# A minibinder for a Burkholderiales transglycosylase SLT domain-containing protein

Target sequence: MTARRCRPWLLAVWLLGGPAHACWQDAAARYGVNASLLYAIARTESRLDPLARGRTNANGSYDIGLMQINSGWLPTLRRYGIGERQLYDACTNIHIGAWILAQNMRRLGNSWDAVGAYNAADPKKRLAYALKVYRNLPPTVQP

Starting binder: MDDDDDFSIEEQEELFEEFLDPLSEVISSEAIRQELKKQYKKIKGKKNVVEFIQKLMDKYLPIQ

Here is the predicted structure of the unmutated complex.
Amino acid sequence: MTARRCRPWLLAVWLLGGPAHACWQDAAARYGVNASLLYAIARTESRLDPLARGRTNANGSYDIGLMQINSGWLPTLRRYGIGERQLYDACTNIHIGAWILAQNMRRLGNSWDAVGAYNAADPKKRLAYALKVYRNLPPTVQP
Amino acid sequence: MDDDDDFSIEEQEELFEEFLDPLSEVISSEAIRQELKKQYKKIKGKKNVVEFIQKLMDKYLPIQ
Repeated sequence: MTARRCRPWLLAVWLLGGPAHACWQDAAARYGVNASLLYAIARTESRLDPLARGRTNANGSYDIGLMQINSGWLPTLRRYGIGERQLYDACTNIHIGAWILAQNMRRLGNSWDAVGAYNAADPKKRLAYALKVYRNLPPTVQP
Repeated sequence: MDDDDDFSIEEQEELFEEFLDPLSEVISSEAIRQELKKQYKKIKGKKNVVEFIQKLMDKYLPIQ
């Protein structure tokens, strides 16, 4: 037991912590992206619903789970043992979303354009999406 | 291309206002906001207006 009178910030961490919180931090660390940004994308994409299934797009693809991973990724993901069923697992979905975001940031820089590319190729749609993601960032208050 | 009529003036103004909203939470200076509005007026209707707003977002609302 950490003995000393617990610092208030230690208590706040315990009250706010949980399995979903650990997945955000693990994925962010593994792929070198911002954890609050991943959370904001998930809020934007699915309102944090790991069972969300997007409408079918014009090209026949659809979006899967918490971060709305496009089904067009499935051929690639299956080479690593990840199918559609696994993408409904929140932690798996978060890791794949982080991996995609990291690829965008390598190509486009650590920028809001890279965030927008998560959703769209068109620059106007990228900007609109980036602004939505910004509005879904958690407060900057630190426990 | 000039075939991109998707970038209507109304849509450009919406995107710029959607940038200005969060900016007010980060910067309280009305002088900065008015200066950015002046800069936007010079570039609205031009093909690089989206890039302009993207650069402002990166500058004033950077990813932590």

All structures and binding outcomes here are a model's predictions, not measurements.

## Helices 1 and 3

Q: What happens when the binder changes glutamate 18 to histidine and phenylalanine 19 to glutamate in helix 1, and glutamine 54 to lysine in helix 3?

A: The model finds this design far less likely to bind than the start, which remains the running best. Originally, Gln54 hydrogen-bonds to target Asp113, while Glu18 and Phe19 graze target Leu131. The variant cannot be placed reliably, so the cause is unclear.

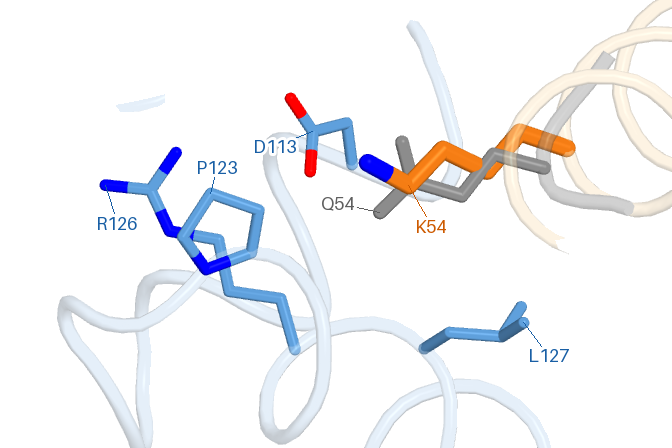
Glutamine 54 to lysine near Asp113 and Leu127, with old side chains gray, new ones orange and target residues blue. Only one of the repeated predictions is pictured each time, with dashes for its possible hydrogen bonds; the text goes by what most predictions agree on, which may be fewer bonds.

Q: What about aspartate 3 to valine and proline 22 to isoleucine, both in helix 1?

A: Binding is predicted to be more likely, making this the running best. Position 3 has no lasting contact either way. Pro22 meets only target Tyr134, whereas Ile22 also reaches Leu131 and Arg135, and binder Glu18 and Glu25 gain salt bridges to that arginine. Fuller hydrophobic coverage and the removal of a helix-straining proline may both help.

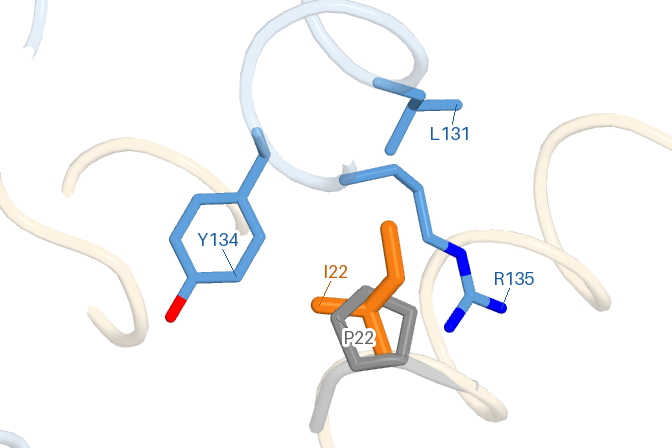
Proline 22 to isoleucine beside target Leu131, Tyr134 and Arg135.

Q: How do phenylalanine 7 to methionine, glutamate 18 to alanine and methionine 57 to glutamine fare?

A: By the model, they leave the design much less likely to bind than the running best. Position 7, in helix 1, still touches target Lys124, but Ala18 cannot form the salt bridge. In helix 3, Gln57 keeps target Trp112 and Leu131 but loses Ala130; a polar amide probably suits this greasy patch poorly.

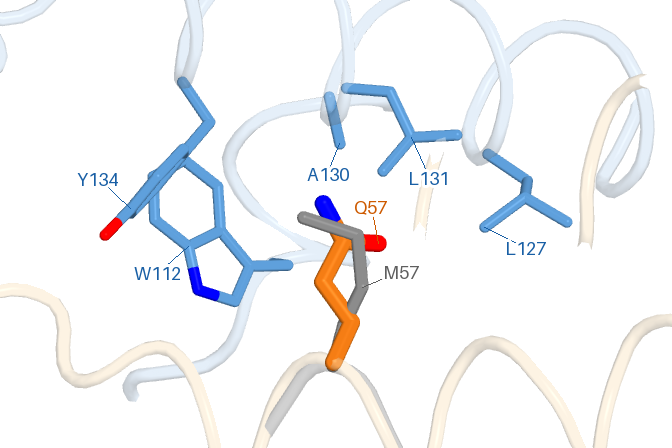
Methionine 57 to glutamine among target Trp112, Ala130 and Leu131.

Q: And glutamine 54 to tyrosine, with leucine 61 to phenylalanine in the tail loop?

A: The predicted chance of binding falls sharply. Tyr54 extends from target Asp113 to Trp112, Arg126 and Leu127, and Phe61 keeps leucine's contacts. However, binder Val50 loses target Pro123 and Lys124, suggesting that the added bulk shifts helix 3.

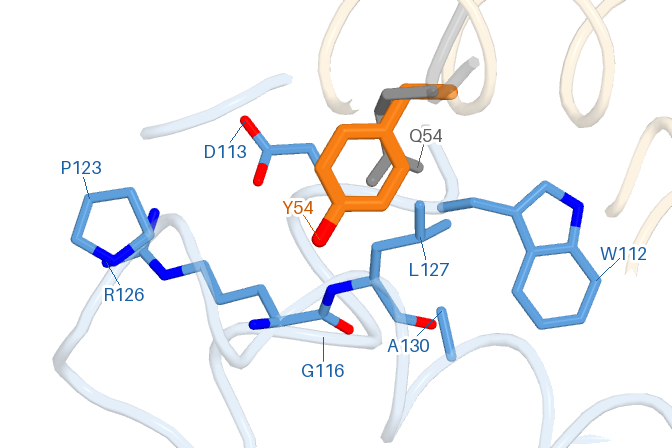
Glutamine 54 to tyrosine near target Trp112, Asp113, Arg126 and Leu127.

Q: What follows from valine 26 to arginine in helix 1, with valine 50 to threonine and isoleucine 53 to valine in helix 3?

A: This design is far less likely to bind, the model says. Arg26 moves against target Tyr134, Thr50 loses target Pro123, and Val53 still meets target Leu127. A more polar residue at 50 and a smaller one at 53 may weaken the hydrophobic packing.

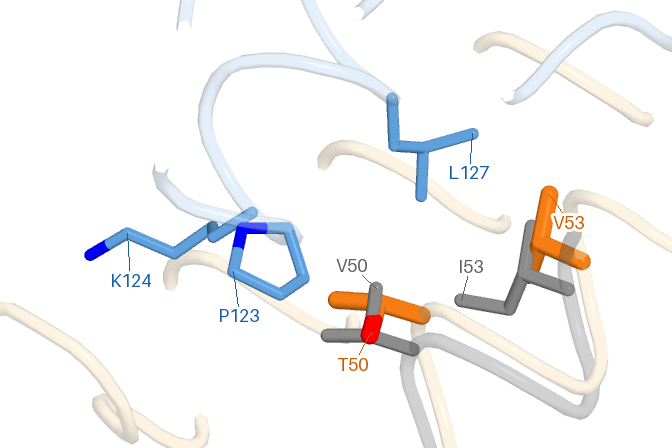
Valine 50 to threonine and isoleucine 53 to valine beside target Pro123, Lys124 and Leu127.

Q: What do aspartate 6 to glutamine and glutamate 25 to aspartate do in helix 1?

A: The modelled likelihood of binding is about the same, and the running best stands. Position 6 only brushes target Lys124 either way. The shorter Asp25 loses the salt bridge to target Arg135, which therefore seems dispensable.

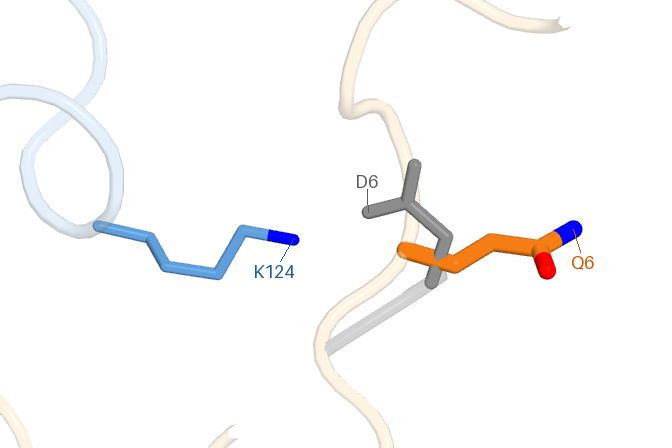
Aspartate 6 to glutamine near target Lys124.

## The tail loop and neighboring helices

Q: What if the design takes glutamate 18 to serine, aspartate 58 to proline and leucine 61 to isoleucine?

A: Binding becomes much less likely in the model. Ser18 trades its salt bridge for a hydrogen bond to target Arg135, while Ile61 keeps leucine's contacts. In helix 3, Asp58 touches target Ser111 and hydrogen-bonds to the Trp112 backbone; proline does neither and may distort the helix.

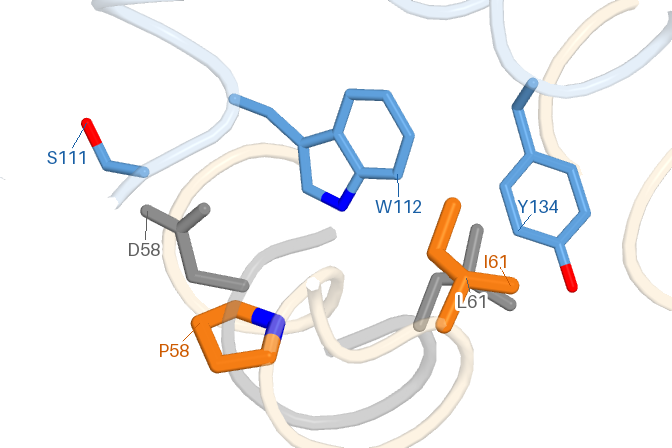
Leucine 61 to isoleucine and aspartate 58 to proline near target Ser111, Trp112 and Tyr134.

Q: How does glutamate 18 to glutamine fare with methionine 57 to glycine?

A: The model rates the pair far less likely to bind and finds no dependable arrangement. Gln18 lacks the charge that pairs with target Arg135. Glycine removes the side chain covering target Trp112, Ala130 and Leu131, plausibly leaving a cavity and a floppier helix.

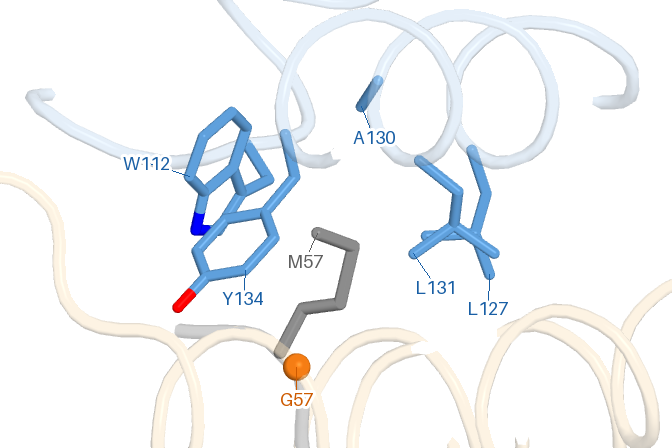
Methionine 57 to glycine near target Trp112, Ala130 and Leu131.

Q: What about aspartate 6 to glutamate, with isoleucine 63 to leucine in the tail loop?

A: This design is predicted to be less likely to bind. Position 6 remains marginal. Leu63 keeps target Leu37, Ser111 and Trp112 and adds Asn110 and Val115, so the contacts do not explain the decline.

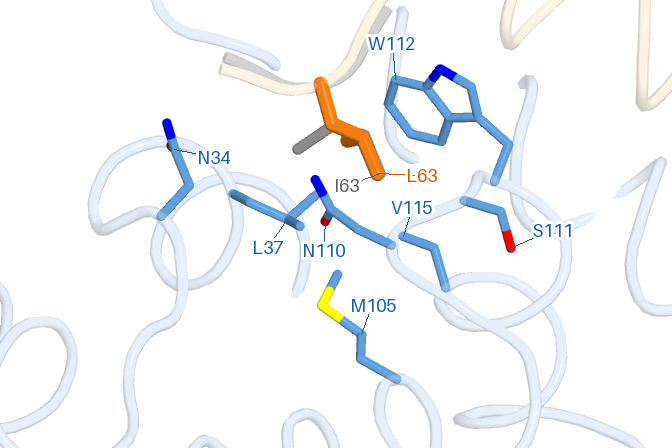
Isoleucine 63 to leucine among target Leu37, Asn110, Trp112 and Val115.

Q: And aspartate 6 to asparagine, aspartate 21 to glutamate and leucine 61 to isoleucine?

A: The computed chance of binding drops. In helix 1, Asn6 leaves target Lys124 and Glu21 preserves a salt bridge to target Arg135. Ile61 retains the backbone hydrogen bond to target Trp112 and the packing against Tyr134. Its branching near the backbone may suit the loop less, though the contacts show little change.

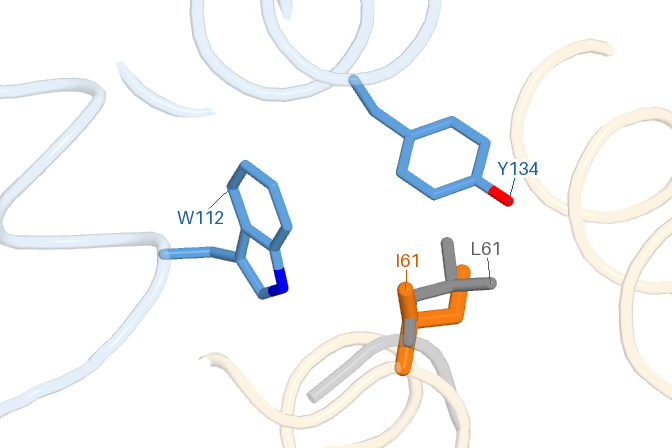
Leucine 61 to isoleucine beside target Trp112 and Tyr134.

## The patch around target Leu127 and Leu131

Q: What comes of valine 50 to isoleucine and methionine 57 to phenylalanine, both in helix 3?

A: The design is more likely to bind, by the model, and becomes the running best. Ile50 offers a little more hydrocarbon to the same target residues, Pro123, Lys124 and Leu127. Phe57 keeps target Trp112, Ala130 and Leu131 and adds Tyr134. A ring plausibly fits well between those aromatics, although either substitution could be responsible.

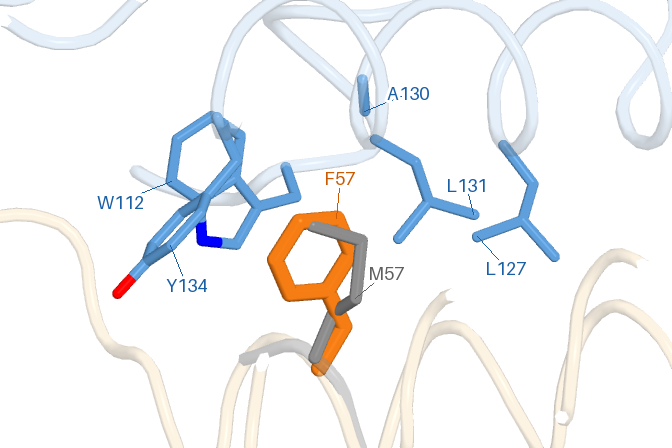
Methionine 57 to phenylalanine among target Trp112, Ala130, Leu131 and Tyr134.

Q: What about phenylalanine 19 to tyrosine with phenylalanine 57 to glutamate?

A: Predicted binding is far less likely, and no trustworthy pose emerges. Tyr19 adds a hydroxyl near target Leu131. Glu57 would bury a charge in the hydrophobic patch that phenylalanine covers, which is probably costly.

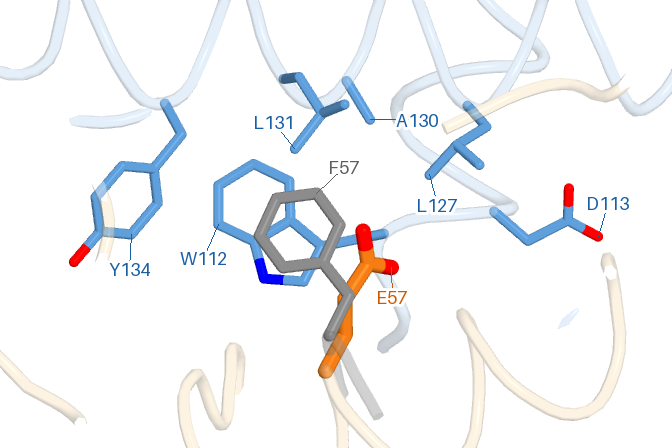
Phenylalanine 57 to glutamate, overlaid on the earlier design's pose, near target Trp112, Leu131 and Tyr134.

Q: How do glutamate 18 to tryptophan and isoleucine 50 to tryptophan fare?

A: The model makes binding much less likely. Trp18 keeps target Leu131 and reaches Lys132 but gives up Arg135. Trp50 meets the same residues as isoleucine, so its bulk may strain the fit without extending it.

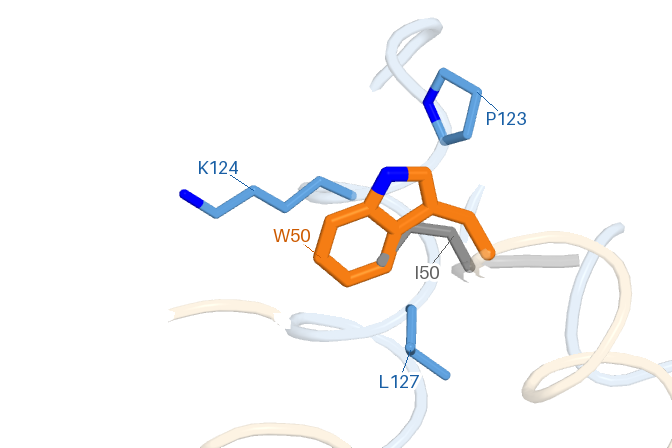
Isoleucine 50 to tryptophan against target Pro123, Lys124 and Leu127.

## The interface edges and adjoining core

Q: What happens with isoleucine 63 to leucine and glutamine 64 to tyrosine in the tail loop?

A: The modelled likelihood of binding falls steeply. Leu63 keeps isoleucine's partners, Tyr64 only skims target Asn34 and Pro143, and binder Ile50 loses target Lys124. These modest changes leave so large a drop unexplained.

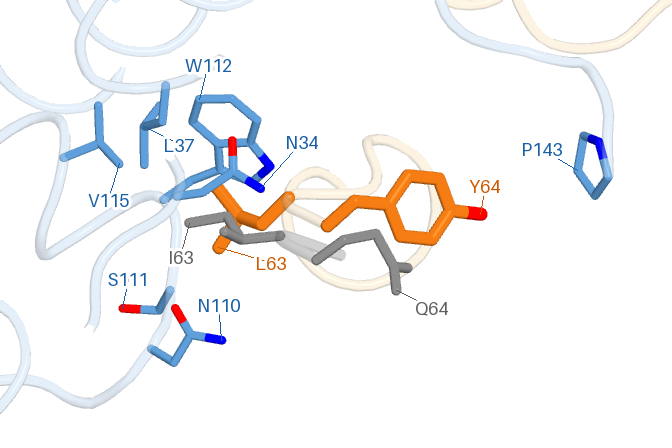
Isoleucine 63 to leucine and glutamine 64 to tyrosine near target Asn34, Leu37, Trp112 and Pro143.

Q: And phenylalanine 7 to tryptophan with glutamate 25 to asparagine?

A: This design is about as likely to bind as the running best, by the model, and is not kept. Trp7 still rests on target Lys124. Asn25 loses target Arg135, but binder Asp21 pairs with it instead, perhaps compensating.

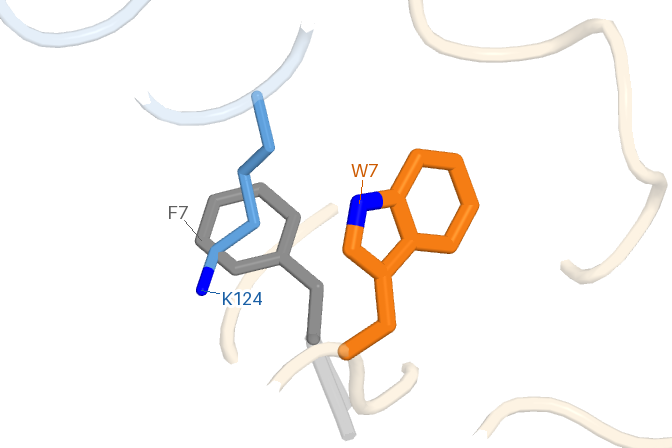
Phenylalanine 7 to tryptophan beside target Lys124.

Q: What results from phenylalanine 19 to histidine, glutamine 54 to leucine and leucine 61 to isoleucine?

A: Binding is expected to be far less likely. His19 settles against target Leu127 and Leu131, while Leu54 and Ile61 each gain packing on target Trp112. Yet binder Leu15 loses target Ala128, and Ile22 and Glu25 lose target Arg135, suggesting that helix 1 sits less well.

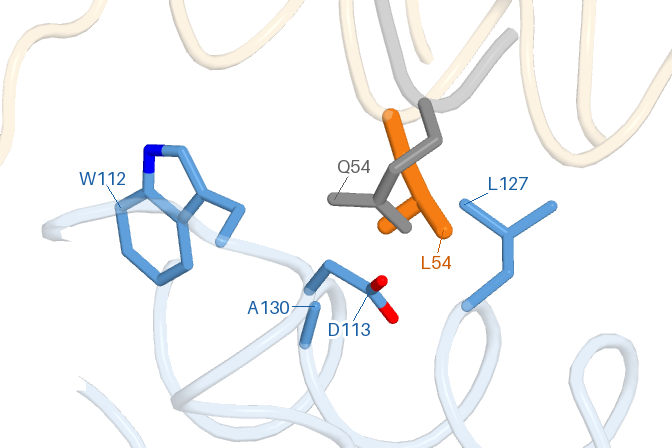
Glutamine 54 to leucine near target Trp112, Asp113 and Leu127.

Q: What about phenylalanine 7 to lysine, glutamine 54 to methionine and aspartate 58 to asparagine?

A: The model judges this design more likely to bind, so it becomes the running best. Lys7 leaves target Lys124, which binder Glu11 and Leu15 now engage. Met54 adds target Trp112 and Arg126 to Asp113 and Leu127, perhaps because a flexible, uncharged chain can follow that surface. Asn58 keeps the hydrogen bond to the target's Trp112 backbone and adds one to Asp113, which an aspartate would tend to repel. Their separate contributions are unknown.

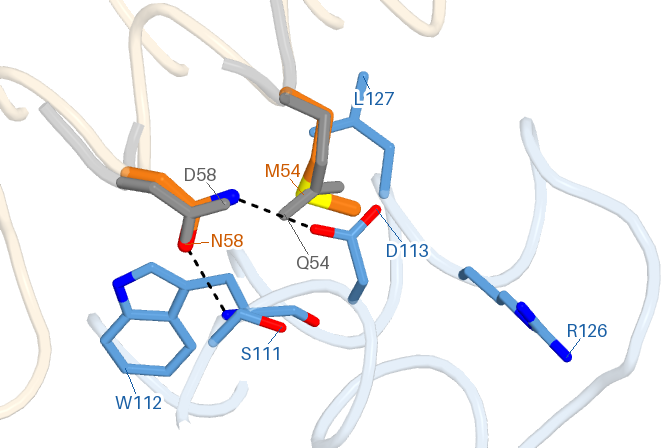
Glutamine 54 to methionine and aspartate 58 to asparagine near target Trp112, Asp113 and Arg126.

Q: How do isoleucine 22 to phenylalanine and isoleucine 53 to methionine fare?

A: The predicted chance of binding is much lower. Both positions keep their partners, but binder Leu15 and Glu18 lose target Leu131, and Leu15 also loses Ala128. The larger ring at 22 may lever helix 1 away.

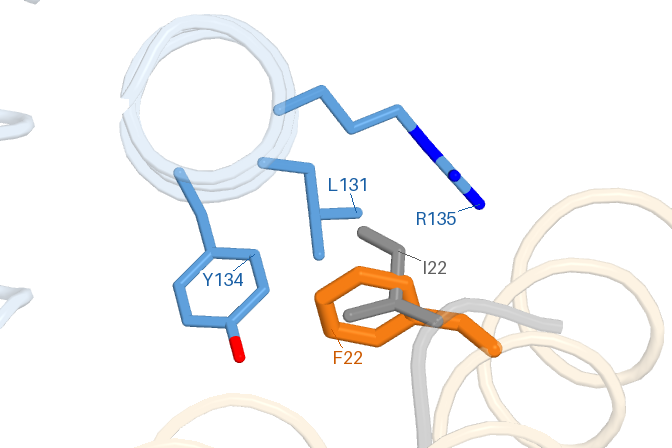
Isoleucine 22 to phenylalanine beside target Leu131, Tyr134 and Arg135.

Q: What do glutamate 18 to methionine and isoleucine 63 to proline do?

A: The model sees essentially no change in the likelihood of binding, and the running best stays. Met18 keeps target Leu131 without the salt bridge, so that charge appears optional. Pro63 retains target Ser111 and Trp112 while losing Leu37 and Asn110.

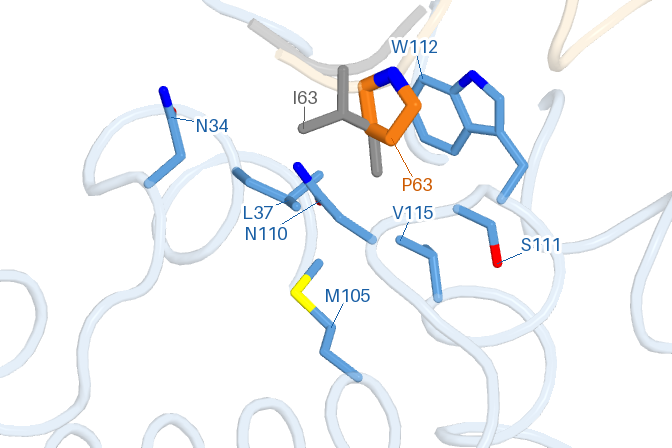
Isoleucine 63 to proline near target Leu37, Ser111 and Trp112.

## What the predictions favor

The best design overall, predicted to be far more likely to bind than the start, carries Val3, Lys7, Ile22, Ile50, Met54, Phe57 and Asn58: MDVDDDKSIEEQEELFEEFLDILSEVISSEAIRQELKKQYKKIKGKKNVIEFIMKLFNKYLPIQ

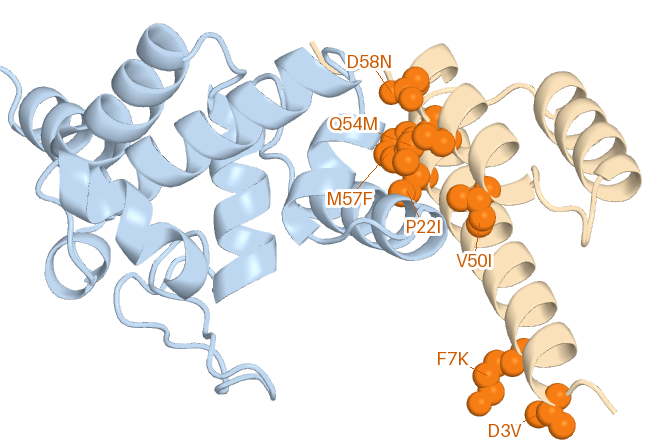
The whole final complex, with the target pale blue, the binder pale orange and side chains changed from the start as orange spheres.

The predictions favor a close hydrophobic fit over target Trp112, Leu127, Leu131 and Tyr134. Phenylalanine suits binder position 57, with Leu15, Ile22, Ile50 and Ile53 supplying medium-sized aliphatic packing. Near target Asp113, flexible Met54 and neutral, hydrogen-bonding Asn58 are favored together. Leu61 and Ile63 hold the tail against target Trp112. Binder acids pair with target Lys124 and Arg135, though the salt bridges from 18 and 25 each seem replaceable.

Because substitutions always come in groups, the cautions are inferences: avoid polar residues or glycine at 57, large rings at 22, 50 and 54, proline at 58, and replacing Phe19 or Leu61. Even swapping leucine for isoleucine in the tail accompanies poorer predictions, so shape appears to matter as much as added contact.